User: Which surface does this minibinder cover on its target, a putative gamma-glutamylcyclotransferase from Penicillium?

Target: MTQSPTNTSYPNDPFQEEYYFFYGTLTHPPLLSRILANPHSPDLRPAHITGWPCMMWGDYPALIKSSPNDTITGLAYEVRSIRERERLVQHGTTAYRIEVCTIYFEDGTCTVGKTFVWDGDVDGLREGVFDLRDWLLQEKEFSVR

Starting binder: MTLEERIERVEKRLKRAKRELRRAKRNGASRREIRRLRNKIKVLKLRLKDLEILYYYEYYENQ

Co-folded model of the target and the binder:
């Protein structure tokens, strides 16, 4: 019995714009703009996702295995090209992987999109809350377990 | 602390972490310890990259 490949993975399909949910340093427009190689300020929409508890990897947030009751607030960006996607993946290192999520906007709408979740050892994570202002303005010693 | 000082501090910590990894490999450290040190280096590299982006942005926004 042969199985047809899924058409959403075909290499020749045109890139389709899709939302990515950010919950860490990529919520900072100057940093995101530089990573995307886009001189314009990115259009970031307030949003949340559910099912992903958040821990810390040093001073970076990291979503871990899905849990139905967890909610995290962040910003969503509609990725417009494969080049933007590749730049985001390169920036996130191999410590994160892409996962499908439902993104809920403040206007009550939602969409299926993507986010970056932890793909490393759980032993390297600690409890904590990411705060962009703290990351930008304060120097904090962090520990990686 | 300035962005320059934060970058310098991260660079020093990254160099130290790389030395620790080399030492651990020579001393036959466990796979878990090697992985811990590699992950430490990964997060320091990410932090350095982000700080350098912010340094570039702050410099050119103030020109």
């Amino acid at each position: 019995m042969t199985q047809s490949p899924t058409n959403t993975s075909y290499p020749n399909d045109p890139f389709q714009e899709e939302y990515y949910f950010f919950y860490g340093t990529l919520t900072h427009p100057p940093l995101l703009s530089r990573i995307l190689a886009n001189p314009h300020s990115p259009d970031l929409r307030p949003a949340h996702i559910t099912g992903w508890p958040c821990m810390m990897w040093g001073d970076y947030p990291a979503l871990i295995k899905s849990s139905p009751n967890d909610t995290i607030t962040g910003l969503a960006y509609e990725v417009r090209s494969i080049r933007e996607r590749e730049r985001l993946v390169q920036h996130g290192t191999t410590a994160y992987r892409i996962e499908v999520c439902t993104i809920y906007f403040e206007d009550g709408t939602c969409t299926v999109g993507k986010t970056f979740v932890w793909d490393g050892d759980v032993d390297g994570l600690r409890e904590g809350v990411f705060d962009l202002r703290d990351w930008l303005l304060q120097e904090k010693e962090f520990s990686v377990r | 602390m300035t962005l320059e000082e934060r970058i310098e501090r991260v660079e020093k910590r990254l160099k130290r972490a790389k030395r620790e990894l080399r030492r651990a490999k020579r001393n036959g450290a466990s796979r878990r310890e090697i992985r811990r040190l590699r992950n430490k280096i990964k997060v320091l590299k990410l932090r350095l990259k982000d700080l350098e982006i912010l340094y570039y942005y702050e410099y050119y926004e103030n020109q």

Reply: It covers target helices bearing Leu31, His91 and Trp135, strand residues Trp57 and Tyr60, and an acidic loop around Asp121. The binder's second helix makes most of the contacts. All structures and effects here come from comparing computed models, with nothing measured.

User: What does Asn39 to Thr do in the binder's second helix?

Reply: Predicted affinity increases. Asn39 only grazes the target's Trp57 and Asp121, whereas Thr packs against both, plus Trp118 and Gly120, and hydrogen-bonds to the Asp121 backbone. Its methyl and hydroxyl probably suit this partly aromatic, partly polar site. Although binder Arg9 loses its salt bridge to target Glu141, this variant becomes the baseline.

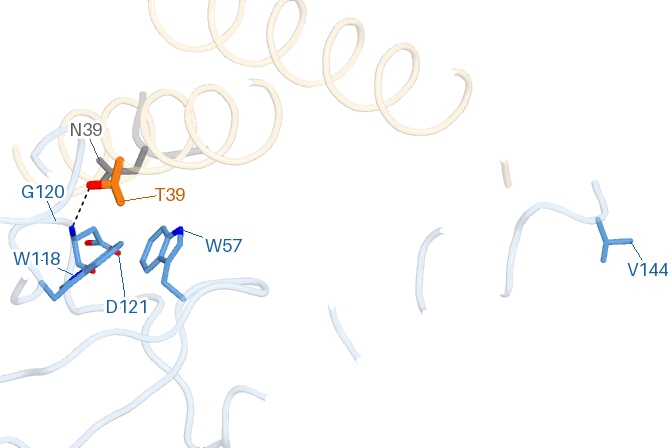
Asn39 to Thr near target Trp57, Trp118 and Asp121, with the old side chain gray, the new one orange and target residues blue. The close-ups each come from a single predicted structure, whose polar contacts are dashed; a bond that most other predictions lack is treated as absent in the text.

User: How about Glu5 to Gln in the first helix, with Arg47 to Asp and Asp50 to Gln in the second?

Reply: That variant ranks far lower, and its pose shifts. Position 47 trades a salt bridge with target Asp59 for one with Lys140. Asp50 hydrogen-bonds to the target's Thr25, Tyr60 and His91, while Gln loses Thr25 and the packing against Leu31 and Trp135. Position 5 makes no lasting contact either way. Disrupting the polar network may matter, but no substitution is isolated.

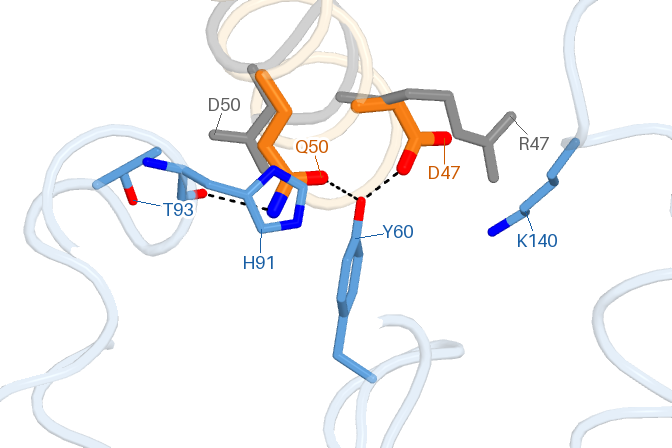
Asp50 to Gln and Arg47 to Asp near target Tyr60, His91 and Lys140, with the old binder overlaid on the new pose.

User: And Asp50 to Glu alone?

Reply: The ranking holds level. Glu keeps the hydrogen bonds to target Thr25, Tyr60 and His91, suggesting the site accepts a carboxylate of either length. The baseline keeps Asp.

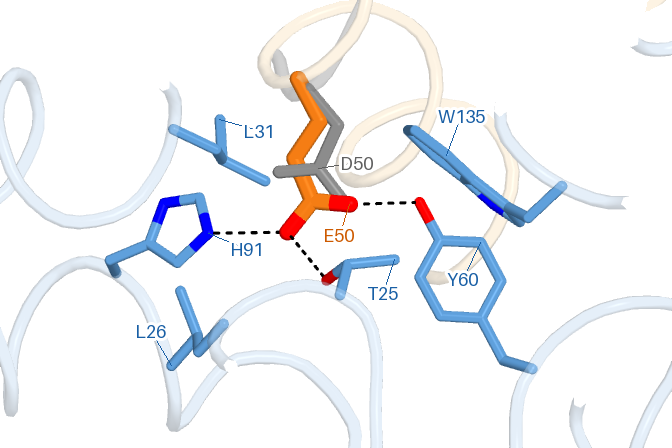
Asp50 to Glu among target Thr25, Tyr60 and His91.

User: Leu3 to Ile, in the first helix?

Reply: Predicted affinity is essentially unchanged. Neither side chain engages the target consistently, and the substitution is not kept.

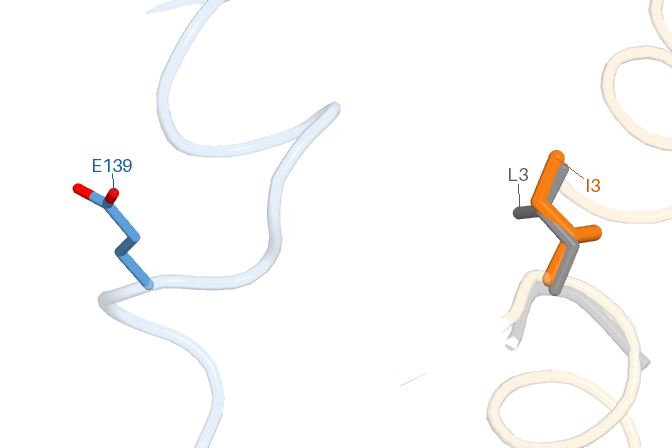
Leu3 to Ile, with target Glu139.

User: What about Ile53 to Val, Leu54 to Phe and Glu58 to Asp, late in the second helix?

Reply: Together they are predicted to weaken binding greatly. Val retains the target's Leu31 and Arg34 but no longer reaches Ile35. Phe adds His28 and Leu31 to Leu54's partners, Trp135 and Leu136, and Asp58 gains a salt bridge to Lys140. Those gains leave the drop poorly explained, though this hydrophobic patch may be sensitive to shape.

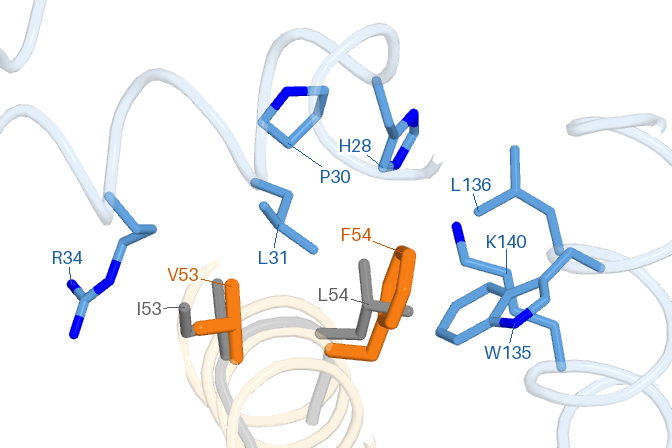
Leu54 to Phe and Ile53 to Val near target Leu31, Trp135 and Leu136.

User: Leu3 to Met, Lys49 to Leu and Asp50 to Glu?

Reply: This variant ties with the baseline, which stays. Met3 remains off the interface, and Glu50 again preserves the hydrogen bonds. In the second helix, Leu49 rests against target His91 as Lys did, so charge there seems dispensable.

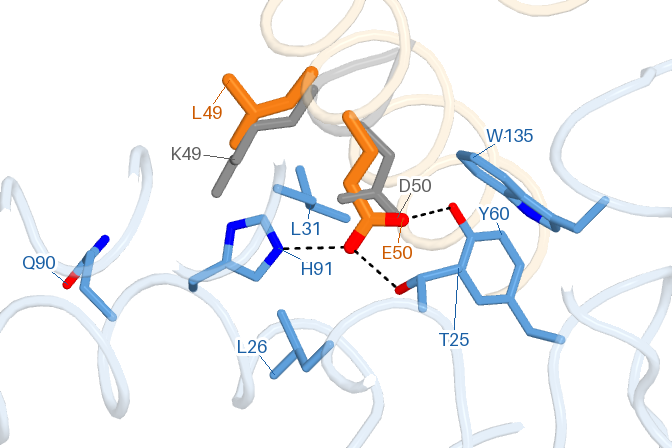
Asp50 to Glu and Lys49 to Leu near target Thr25, Tyr60 and His91.

User: Lys40 to Phe, Leu46 to Ala and Leu51 to Met, all in the second helix?

Reply: They underperform badly in silico. Phe40 gains packing against the target's Trp57, Phe142 and Val144, but Ala46 gives up Leu's fit against Tyr60 and His91, and Met51 loses a faint contact with Trp135. Binder Asp50 also loses its bond to target Thr25. Removing bulk beside that network is a plausible cause, though untested alone.

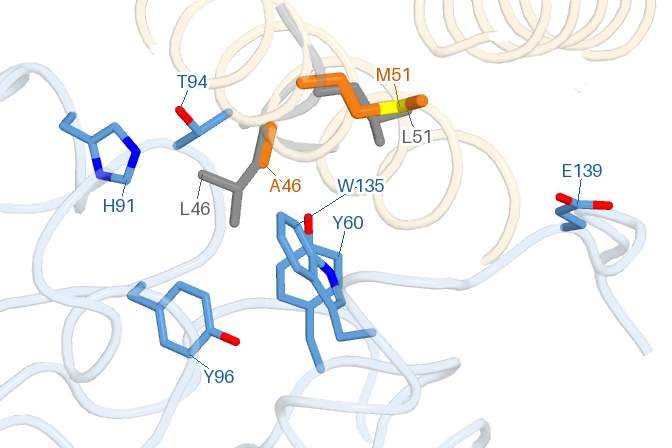
Leu46 to Ala and Leu51 to Met near target Tyr60, His91 and Trp135.

User: In the same helix, Lys40 to Arg, Tyr57 to His and Glu58 to Lys?

Reply: The ranking hardly moves, and none is adopted. Arg40 brushes target Trp57 as Lys did, His57 takes over Tyr's packing against target Pro30, and position 58 loses only a glancing contact with Lys140. These peripheral positions appear tolerant.

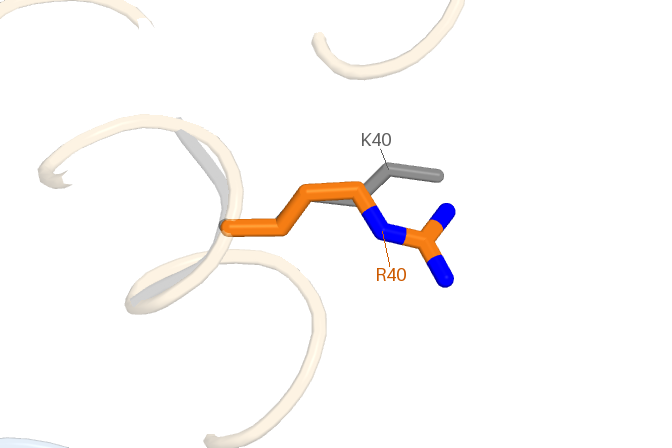
Lys40 to Arg, with no target residue close enough to draw.

User: What happens with the binder's Glu5 to Ile, Leu54 to Pro and Tyr60 to Trp?

Reply: Predicted affinity decreases. Pro54 abandons the target's Trp135 and Leu136 and, lacking a backbone NH, may distort the helix. Binder Ile53 also slips off target Ile35. Ile5 has no stable contact, and Trp60, near the binder's end, loses a marginal one with Arg34. Proline is the likeliest cause.

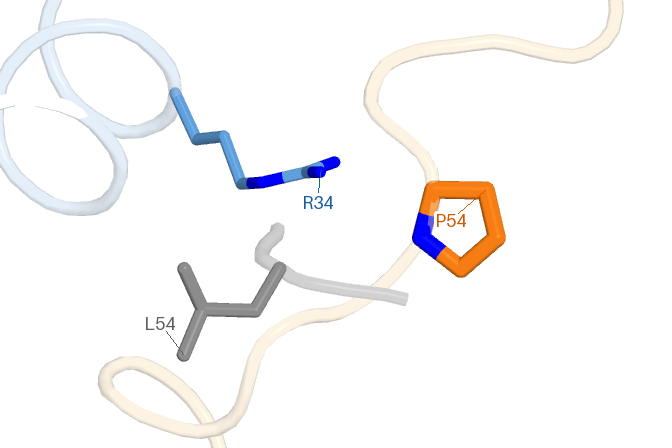
Leu54 to Pro with target Arg34, the old binder overlaid on the new pose.

User: Met1 to Leu at the binder's tip, with Arg47 to Ile and Tyr57 to Arg?

Reply: These rank much lower. Leu1 loses Met's packing and backbone hydrogen bond with target Phe142. Ile47 packs against the target's Tyr60 and Phe142 but cannot pair with Asp59, while Arg57 still meets Pro30. The contacts do not settle which change is responsible.

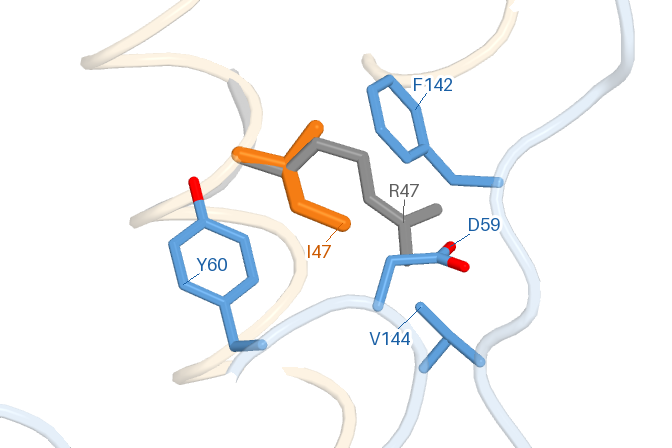
Arg47 to Ile near target Asp59, Tyr60 and Phe142.

User: Thr39 to Ile, Lys49 to Gln and Asp50 to Tyr?

Reply: The variant falls far below the baseline in rank. No reliable pose emerges, so its contacts are unknown. It removes Thr39's hydroxyl, Lys49's charge and Asp50's carboxylate at once, and a bulky ring may not fit among the target's Thr25, Tyr60 and His91.

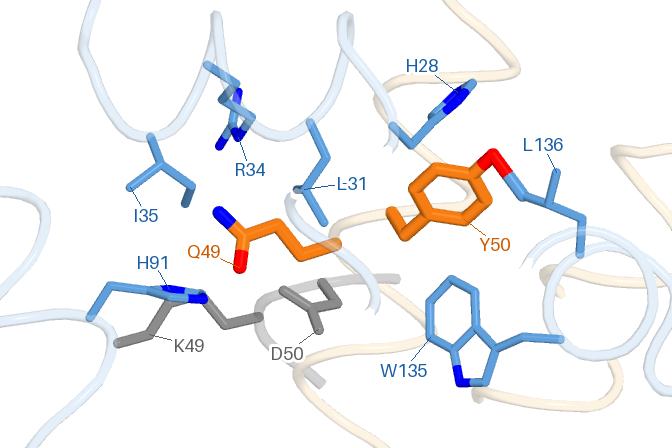
Asp50 to Tyr and Lys49 to Gln near target Leu31, His91 and Trp135.

User: Arg6 to Glu in the first helix, with Leu51 to Tyr and Glu58 to Asp?

Reply: The combination is predicted to weaken binding. Arg6 lies against the target's Glu139 and Phe142, whereas Glu keeps only Glu139, bringing like charges together. Tyr51 packs more fully against Trp135, and Asp58 drifts from Lys140. Repulsion may contribute to the decline.

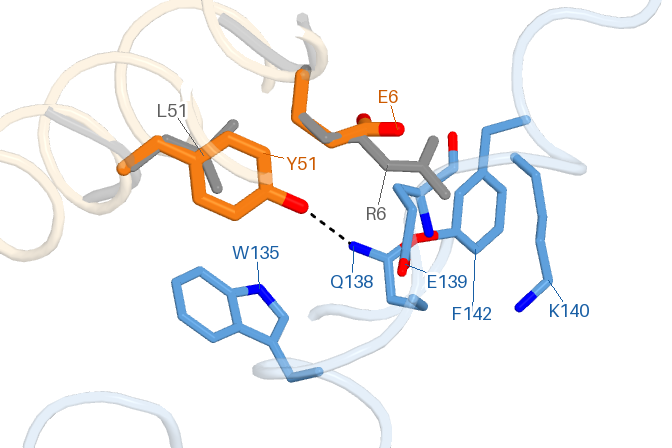
Arg6 to Glu and Leu51 to Tyr near target Trp135, Glu139 and Phe142.

User: Arg47 to Tyr by itself?

Reply: It performs on a par with the baseline in silico and is not kept. The salt bridge to target Asp59 disappears, but the ring packs against Asp59, Tyr60 and Trp135. Packing can apparently replace the charge, so losing that bridge is unlikely to explain the Asp47 and Ile47 variants on its own.

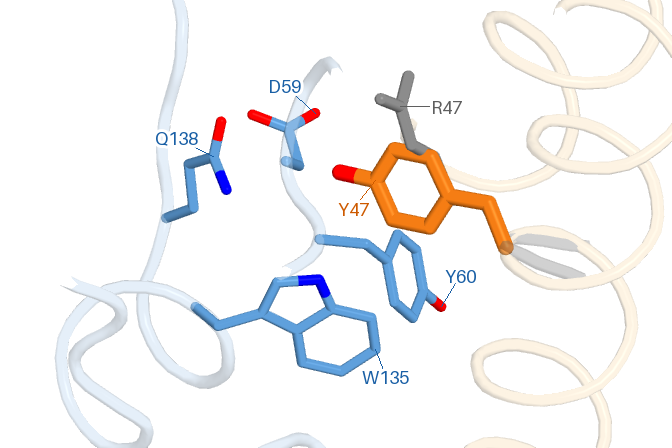
Arg47 to Tyr beside target Asp59, Tyr60 and Trp135.

User: And Arg6 to Met?

Reply: Predicted affinity drops sharply. Met holds neither of Arg's target partners, Glu139 and Phe142, and binder Leu54 loses target Leu136. Arg probably helps anchor the first helix at this acidic edge. The Glu6 variant retained some contact and fell less, although it carried other substitutions.

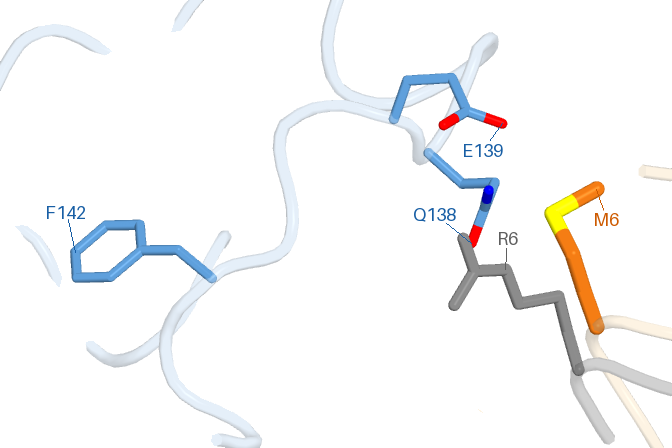
Arg6 to Met near target Gln138, Glu139 and Phe142.

User: Arg36 to His, Val43 to Ile and Arg47 to Lys, along the second helix?

Reply: This variant outperforms the baseline in silico and replaces it. Arg36 only packs against target Asp121, while His also hydrogen-bonds to it and meets Trp57. Ile43 keeps the target's Trp57 and Trp118, exchanging Tyr60 for Ala95, and Lys47 preserves the Asp59 salt bridge. A closer fit around the tryptophans may help, but the credit belongs to the set.

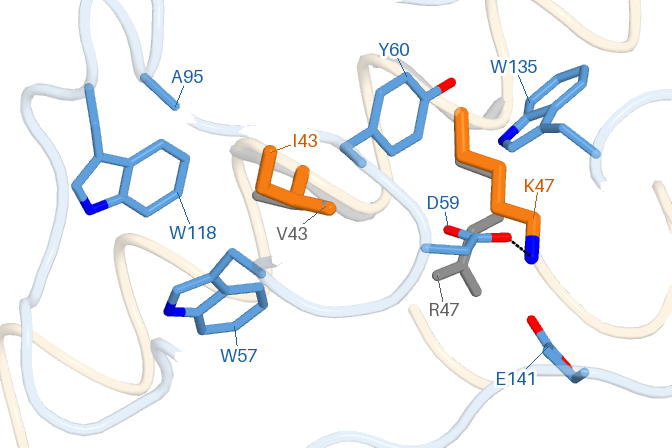
Arg47 to Lys and Val43 to Ile near target Trp57, Asp59 and Trp118.

User: Arg13 to Asp, in the first helix?

Reply: Its rank is about the same. Arg13 only skims target Glu141 and Asp makes no persistent contact, so little seems at stake. The baseline keeps Arg.

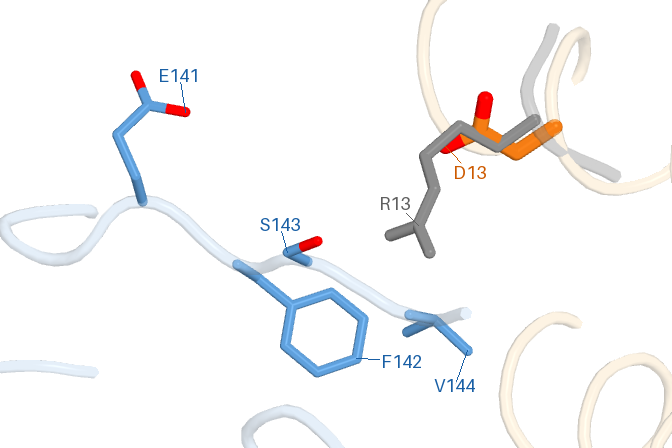
Arg13 to Asp near target Glu141 and Phe142.

User: Which design comes out best overall?

Reply: The one carrying Asn39 to Thr, Arg36 to His, Val43 to Ile and Arg47 to Lys. It ranks far higher than the start, with a confidently predicted interface.

Final binder: MTLEERIERVEKRLKRAKRELRRAKRNGASRREIRHLRTKIKILKLKLKDLEILYYYEYYENQ

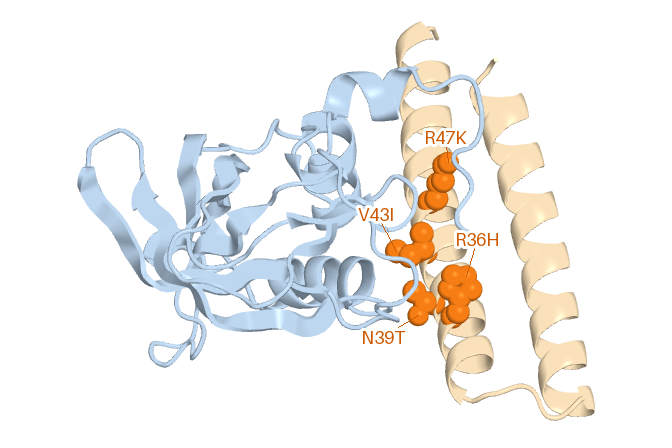
The final complex, with the target pale blue, the binder pale orange and side chains that differ from the start as orange spheres.

User: What does this target want from a binder?

Reply: The predictions favor Thr at binder position 39, against the target's Trp57, Trp118 and Asp121, flanked by His36 and Ile43, which are supported only together with Lys47. They favor Arg at position 6, and Asp or Glu at 50 to bond with target Thr25, Tyr60 and His91. Position 47 accepts a positive charge or a tyrosine ring beside target Asp59.

Judging from combined substitutions, the binder's Leu46, Ile53 and Leu54 are best kept for hydrophobic packing, while positions 3, 13 and 49 look more forgiving. The predictions argue against Met at 6 and, less directly, against acids at 6 or 47, Gln or Tyr at 50, Ala at 46 and proline within the contact helix.